Biochemist: The target is a phage tail assembly protein. Where does the 94-residue minibinder sit on it?

Target sequence: MEKVILSRPYSFEGKEYTELTLDLEALTGKDMIEAEKETRILLRDNPPLAETSKAYLAVLAAKAAKVPLDLIVGLPVKDFSSVTMTVQNFLFDYPSGLDGSGLN

Starting binder: SPYDEFLRILRELRAVRRFVRLLRERVRGFSEEQRAGLVFTIAINALEQVAFAAGSGPLADEARRLVRVFAELERTAPYEERARFYDRVAEVVQ

Co-folded model of the target and the binder:
Amino acid sequence: MEKVILSRPYSFEGKEYTELTLDLEALTGKDMIEAEKETRILLRDNPPLAETSKAYLAVLAAKAAKVPLDLIVGLPVKDFSSVTMTVQNFLFDYPSGLDGSGLN
Amino acid sequence: SPYDEFLRILRELRAVRRFVRLLRERVRGFSEEQRAGLVFTIAINALEQVAFAAGSGPLADEARRLVRVFAELERTAPYEERARFYDRVAEVVQ
């Protein structure tokens, strides 16, 4: 379970969110295949490297959080970036964190 | 140049080299032309991870600036420039 703390309270469809909880460990290969299909529809194009596509990462985030995609894509840019980078880090097993040890 | 600045970040930060190596693995089956065509996508994503991990400060600021520069180059750079940059990236992360 990965939690993303939002920079400010976010209202979507009458509900307020201060964080999103991403159950990334629960994602399956079927989720990834579906996310690629949804991304092609969104972009009207097939991104050659899905794991670097903001659309693909956002679709996976929505699946992991069990929320509509519109919730994710409507986030302020800073929070959207936090969410999508969290998914990307999980896919690459890349240490996320604010301490510099993860960069070295 | 922005290329030299990015290559310095790759040389200095092991986690960034690892991330770029993983992205290059994802495109191993692509043609040389396709891989060169993705070099700015690879660089931008690596820099976004640097900015995210650093959060704030000179490194994060440099990474965010380079993202903007590379976004423009992704639109404008000719193939020869992309191919040269890809080769330099490959040499550093090998």
């Amino acid at each position: 379970m990965e939690k993303v703390i939002l920079s400010r309270p976010y209202s979507f469809e009458g509900k307020e969110y201060t964080e999103l909880t991403l159950d990334l460990e629960a994602l399956t290969g079927k989720d990834m295949i579906e996310a690629e299909k949804e991304t092609r529809i969104l972009l009207r194009d097939n991104p050659p490297l899905a794991e670097t596509s903001k659309a693909y990462l956002a679709v996976l985030a929505a699946k992991a959080a069990k929320v509509p995609l519109d919730l994710i894509v409507g986030l302020p840019v800073k929070d959207f970036s936090s969410v999508t980078m969290t998914v990307q880090n999980f896919l690459f097993d890349y240490p996320s964190g604010l301490d510099g040890s993860g960069l070295n | 140049s922005p290329y030299d600045e990015f290559l310095r970040i790759l040389r200095e930060l092991r986690a960034v080299r690892r991330f770029v190596r993983l992205l290059r693995e994802r495109v191993r089956g692509f043609s040389e032309e396709q891989r060169a065509g993705l070099v700015f996508t690879i660089a931008i994503n690596a820099l976004e991870q640097v900015a995210f991990a650093a959060g704030s400060g000179p490194l994060a600021d440099e990474a965010r600036r380079l993202v903007r520069v590379f976004a423009e180059l992704e639109r404008t750079a000719p193939y020869e420039e992309r191919a040269r940059f890809y080769d330099r990236v490959a040499e550093v992360v090998q």

Structural biologist: The binder's second and third helices cover a surface that includes target Thr52, Lys54, Met85, Gln88 and Phe92 on helices, and Leu49, Tyr94, Leu103 and Asn104 in loops. All structures and outcomes here are computed predictions, and none is a measurement.

Biochemist: What does L13H+Q49R do in the first round?

Structural biologist: It ranks better and becomes the parent sequence, on which further substitutions build. In a binder loop, His13 lies against target Leu103, as leucine does. On the third helix, Arg49 keeps glutamine's hydrogen bonds to target Gln88 and Asn89 but leaves Tyr94. These contacts don't explain the gain, and neither substitution can take sole credit.

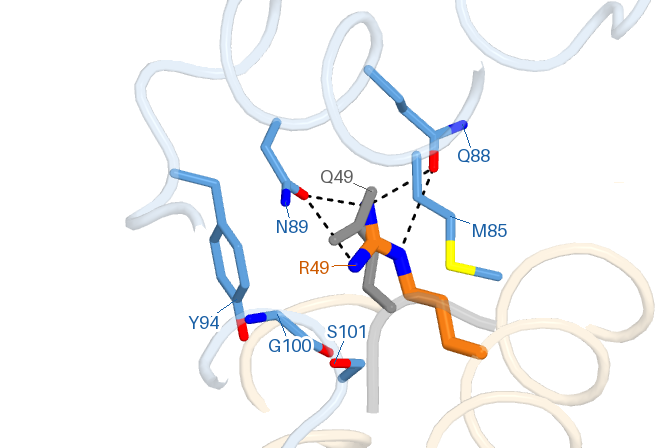
Q49R, with the old side chain gray, the new one orange, and target residues including Met85, Gln88 and Asn89 blue. In every panel, a dashed line is a polar contact in that particular model; the description keeps to bonds found in a majority of the models.

Biochemist: And V16T+R49T?

Structural biologist: That ranks far worse, with no reliable placement of the binder. In the parent sequence, Val16 only grazes target Leu103, while Arg49 reaches target Met85, Gln88 and Asn89. Threonine may be too short to replace arginine, though the two effects aren't separated.

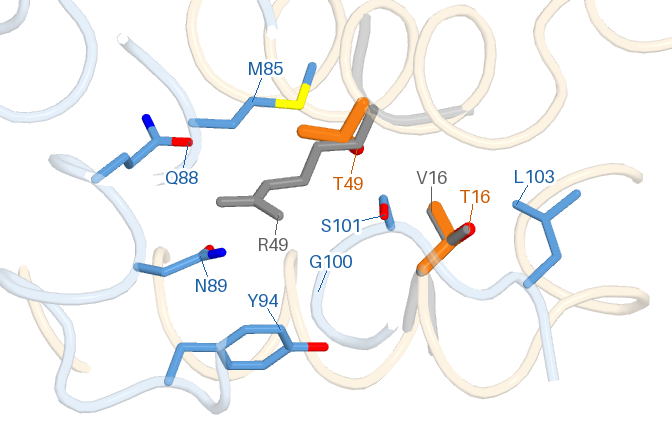
V16T+R49T laid onto the parent's pose, near target Gln88, Asn89 and Leu103.

Biochemist: What about E48Y, on the third helix?

Structural biologist: It is predicted to diminish binding. Binder Glu48 forms a salt bridge with target Lys54, whereas tyrosine merely rests against that lysine. Packing apparently cannot replace the charge pairing.

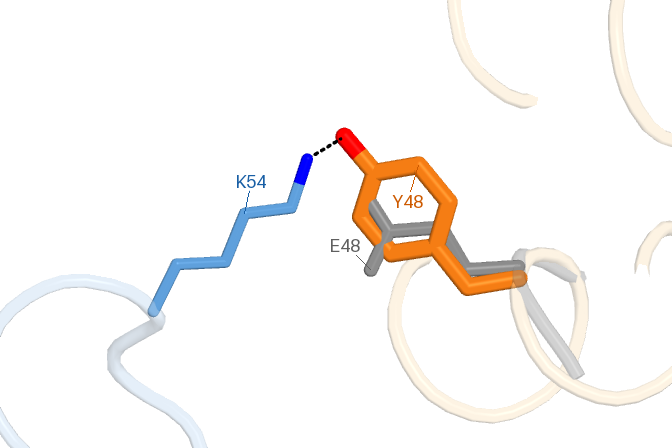
E48Y beside target Lys54.

Biochemist: How does L23Y+F30R fare?

Structural biologist: Far worse, and the binder's position becomes uncertain. The parent's Leu23, on the second helix, sits against target Phe92, and its loop residue Phe30 just brushes target Pro48. Tyrosine may crowd the Phe92 patch, but the arginine could also contribute.

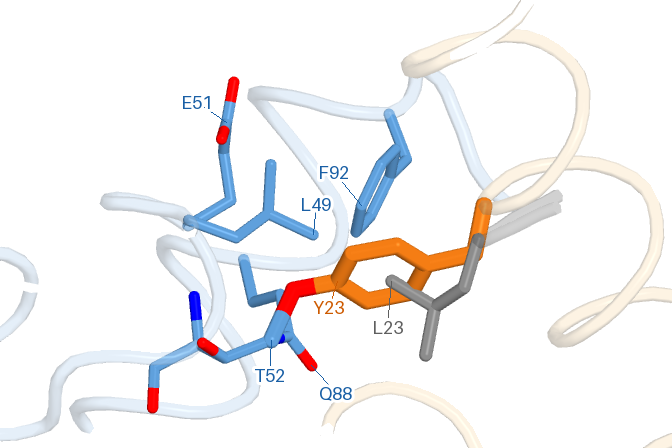
L23Y among target Leu49, Thr52 and Phe92.

Biochemist: What happens with E12D+F52P?

Structural biologist: Predicted binding diminishes sharply. Binder Phe52 covers target Ser81, Ser82 and Met85, while proline hardly reaches Met85. Binder Asp12 loses a faint contact with target Asn104, and the pose shifts. Proline is the likelier culprit, since it removes a broad ring and tends to disrupt helices.

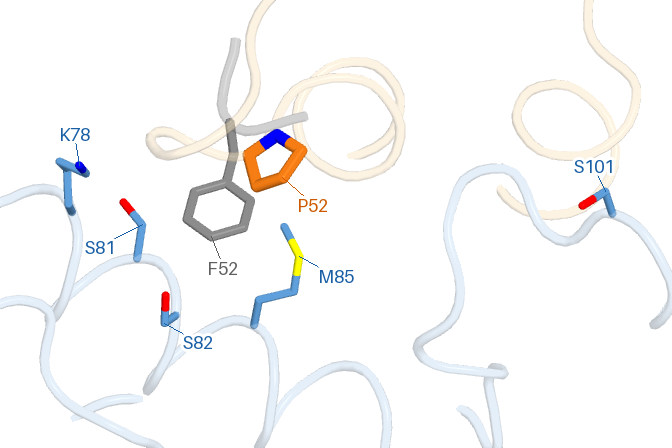
F52P facing target Ser81, Ser82 and Met85.

Biochemist: And A15K, early in the second helix?

Structural biologist: It is predicted to boost binding and is carried forward. Lys15 keeps alanine's backbone hydrogen bond to target Tyr94, adds bonds to Ser101 and the Leu103 backbone, and lies along Leu103 and Asn104. A long, polar-tipped side chain seems to suit the target's tail.

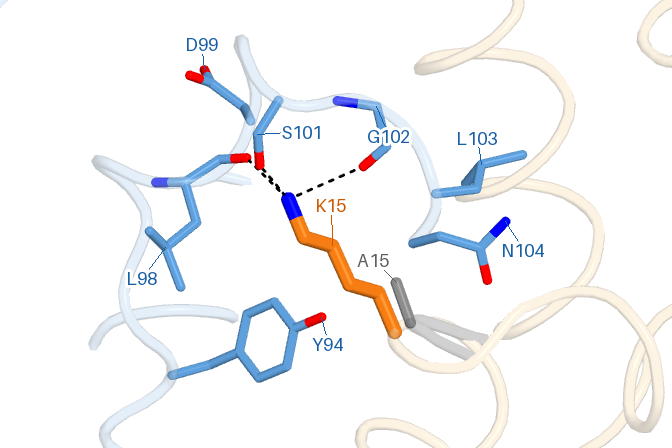
A15K with target Tyr94, Ser101, Leu103 and Asn104.

Biochemist: What does L23V do?

Structural biologist: It ranks better, so Val23 joins the parent sequence. Like leucine, it touches target Phe92. Binder Leu38 now meets target Leu49, and binder Asn45 bonds to the backbone of target Thr52, though Lys15 loses target Ser101 and binder Thr41 leaves Thr52. The smaller side chain may let the helices settle differently.

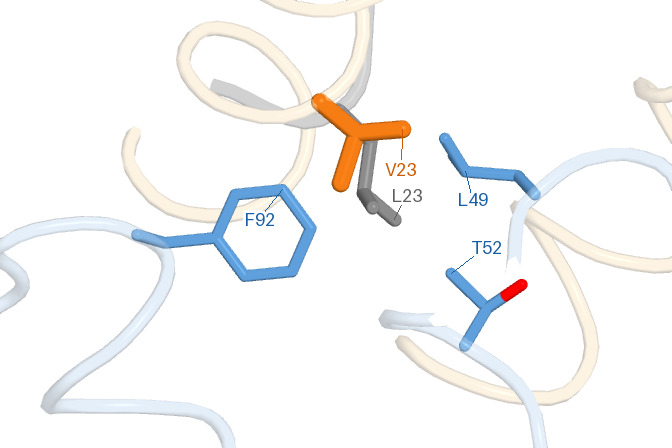
L23V near target Leu49, Thr52 and Phe92.

Biochemist: How about N45Q, on the third helix?

Structural biologist: The ranking hardly moves, and Asn45 stays. Both amides hydrogen-bond to target Gln88 and the Thr52 backbone, so the extra length appears tolerable.

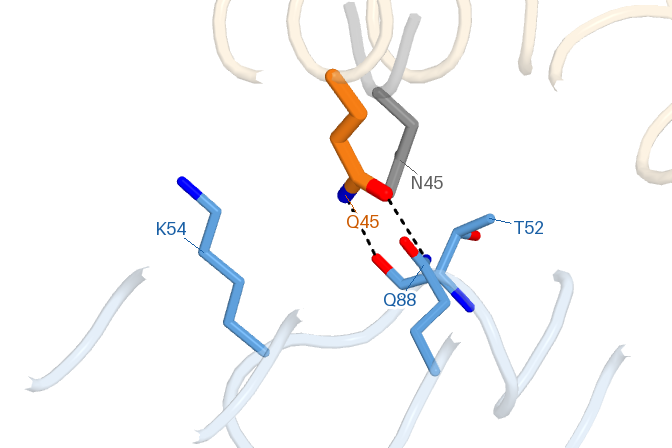
N45Q beside target Thr52, Lys54 and Gln88.

Biochemist: And R14L+N45L?

Structural biologist: This pair ranks far worse, yielding no dependable complex. The parent's Arg14 hydrogen-bonds to target Leu103 and Asn104, and its Asn45 to target Thr52 and Gln88. Leucine side chains cannot hydrogen-bond, which plausibly matters at either position.

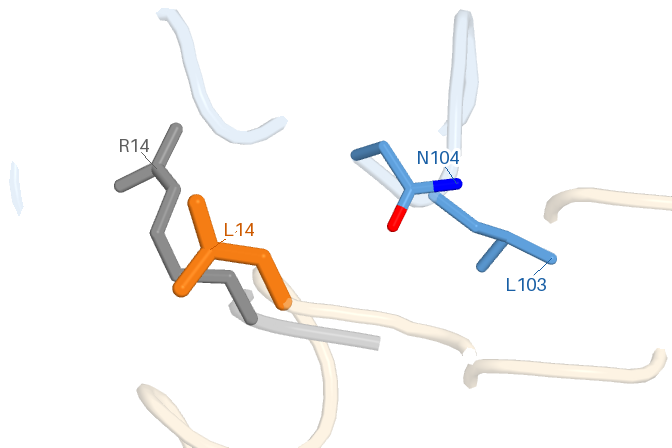
R14L next to target Leu103 and Asn104.

Biochemist: What comes of F19W, on the second helix?

Structural biologist: Predicted binding is about level, so Phe19 remains. Tryptophan keeps the contacts with target Gln88 and Phe92 and adds Thr52 and Tyr94. There seems to be room for a larger ring, but no reward.

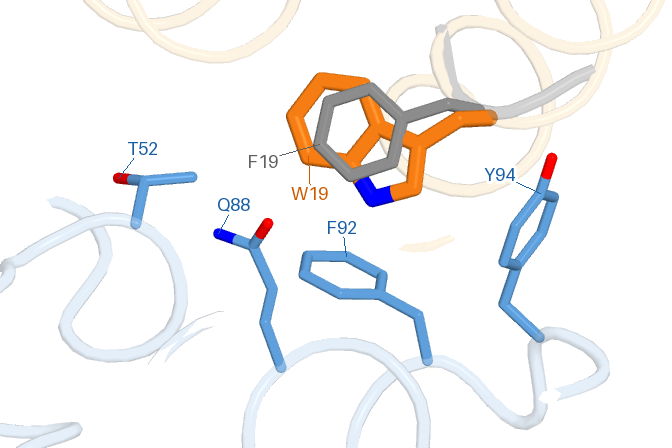
F19W among target Thr52, Gln88, Phe92 and Tyr94.

Biochemist: What about E48M+A53D?

Structural biologist: It is predicted to diminish binding greatly. Binder Met48 touches target Lys54 without the salt bridge, and binder Asp53 puts a charge against hydrophobic target Leu103, in alanine's place. Both could be costly.

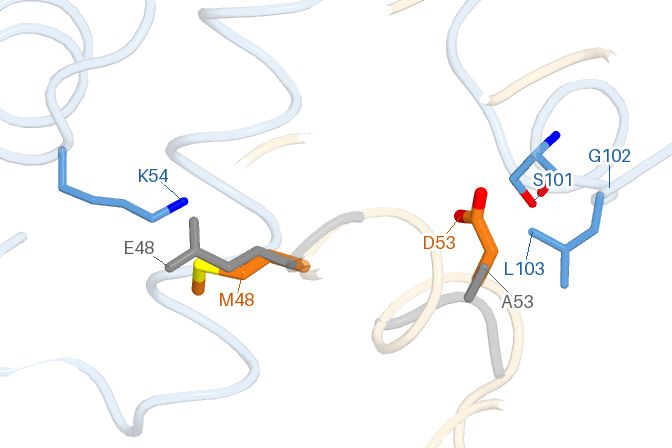
E48M+A53D with target Lys54 and Leu103.

Biochemist: And E12K, on the first helix?

Structural biologist: It ranks about the same and isn't kept. Glu12's backbone hydrogen bond to target Asn104 gives way to a glancing touch, suggesting that neither this bond nor the charge matters much.

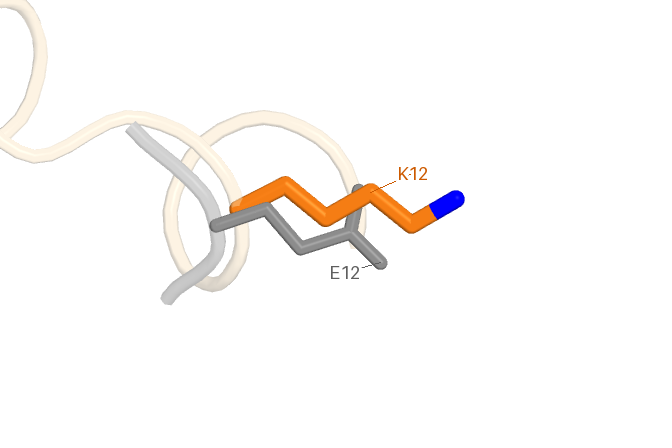
E12K, with no target residue close enough to draw.

Biochemist: How does K15L+V50F turn out?

Structural biologist: It ranks far worse, with no convincing docked arrangement. The parent's Lys15 and third-helix Val50 both contact target Leu103. Leucine removes a polar tip beside the tail and phenylalanine may crowd it, but this round cannot apportion blame.

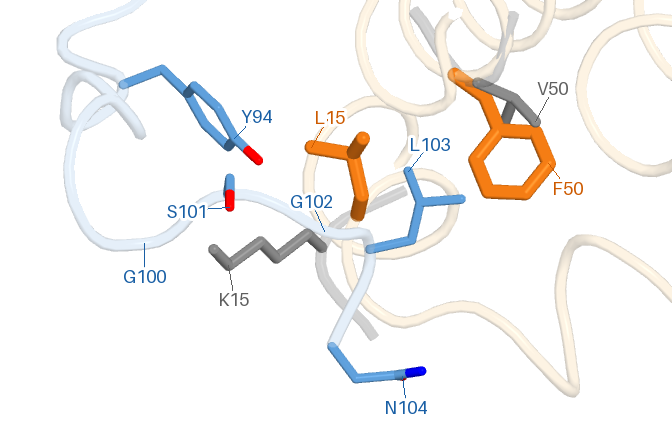
K15L+V50F laid onto the parent's pose, near target Tyr94, Leu103 and Asn104.

Biochemist: What does V23E do?

Structural biologist: By itself it ranks far worse, and the binder finds no clear position. Valine offers target Phe92 a hydrophobic partner, whereas glutamate would probably bury an unpaired charge there.

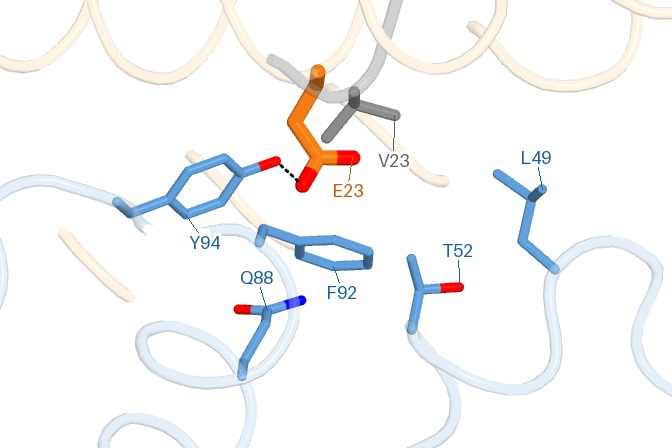
V23E near target Leu49, Thr52 and Phe92.

Biochemist: And E12H?

Structural biologist: The ranking is essentially unchanged, so Glu12 stays. Histidine keeps the backbone bond to target Asn104, which needs no particular side chain. Binder Lys15 gains bonds to target Leu98 and Ser101 without evident benefit.

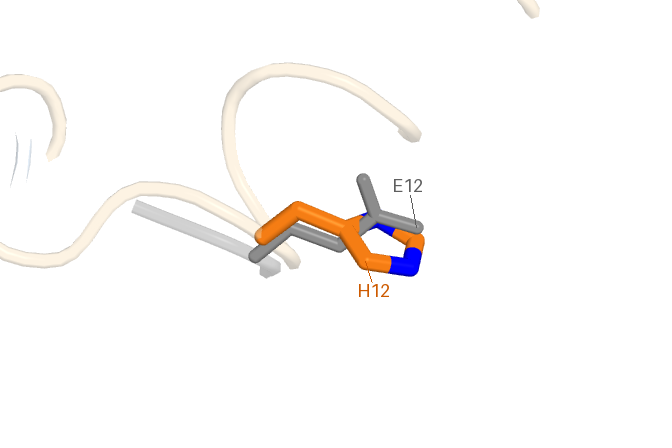
E12H, with no target residue near enough to show.

Biochemist: What about R14Q+L22F, both on the second helix?

Structural biologist: Together they diminish predicted binding steeply. Gln14 keeps its main-chain bonds to the target's tail but lacks arginine's side-chain bond and packing with Asn104. Binder Phe22 retains leucine's contact with target Tyr94 but loses Phe92. Both rounds replacing Arg14 fare badly, which hints at its value without isolating it.

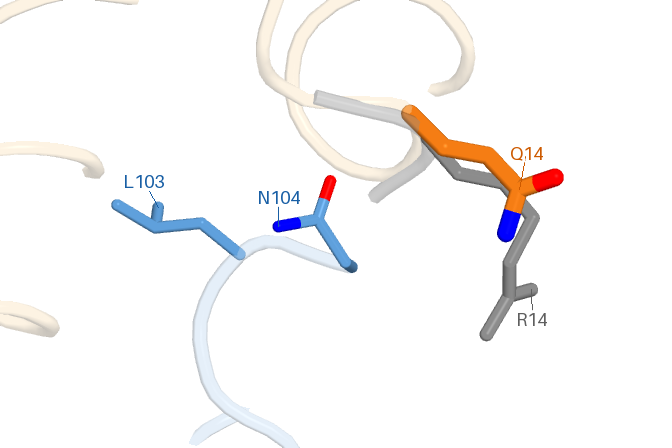
R14Q beside target Leu103 and Asn104.

Biochemist: And L22K+V27I, on that same helix?

Structural biologist: That is predicted to boost binding, and both are kept. Lys22 trades packing against target Phe92 and Tyr94 for a hydrogen bond to the Asp93 backbone. Binder Ile27, like valine, touches target Leu49, which binder Arg26 now also meets, although bonds to the backbones of target Leu91 and Thr52 disappear. The gain could come from the new polar contact, fuller packing, or both.

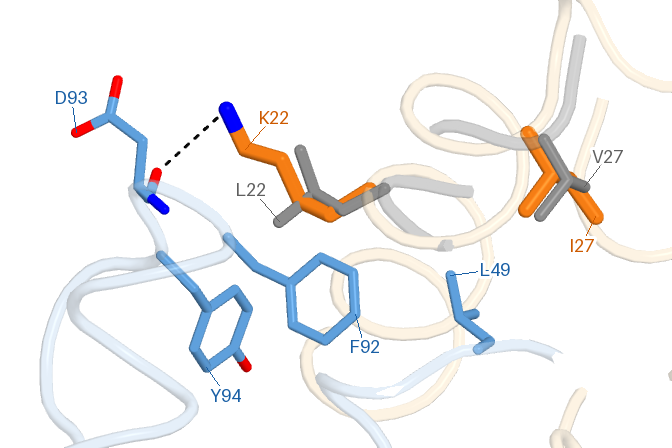
L22K+V27I with target Leu49, Phe92, Asp93 and Tyr94.

Biochemist: Which design is best overall?

Structural biologist: The one carrying L13H+A15K+L22K+L23V+V27I+Q49R. It ranks far better than the start, and its predicted interface is confident.

Its sequence: SPYDEFLRILREHRKVRRFVRKVRERIRGFSEEQRAGLVFTIAINALERVAFAAGSGPLADEARRLVRVFAELERTAPYEERARFYDRVAEVVQ

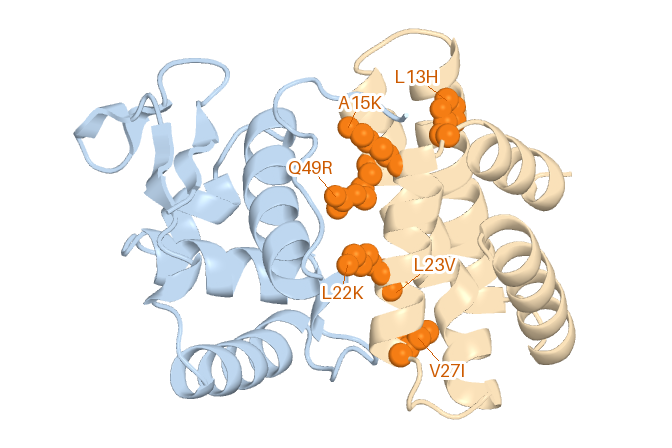
The final complex, with the target pale blue, the binder pale orange and side chains that differ from the start as orange spheres.

Biochemist: So what does this target want from a binder?

Structural biologist: The predictions favor a small hydrophobic residue at binder position 23 and an aromatic one at 19 against target Phe92, lysine at 15 along the target's tail, and glutamate at 48 opposite target Lys54. Either amide serves at binder position 45, facing target Gln88, and binder position 12 is permissive.

On evidence from paired substitutions only, they also favor binder Arg14 by target Asn104, Arg49 by target Gln88 and Asn89, Phe52 over target Met85, and Lys22 together with Ile27. They disfavor a negative charge at 23 and losing the salt bridge at 48. Less certainly, they argue against bulky rings at 23 or 50, proline at 52 and aspartate at 53.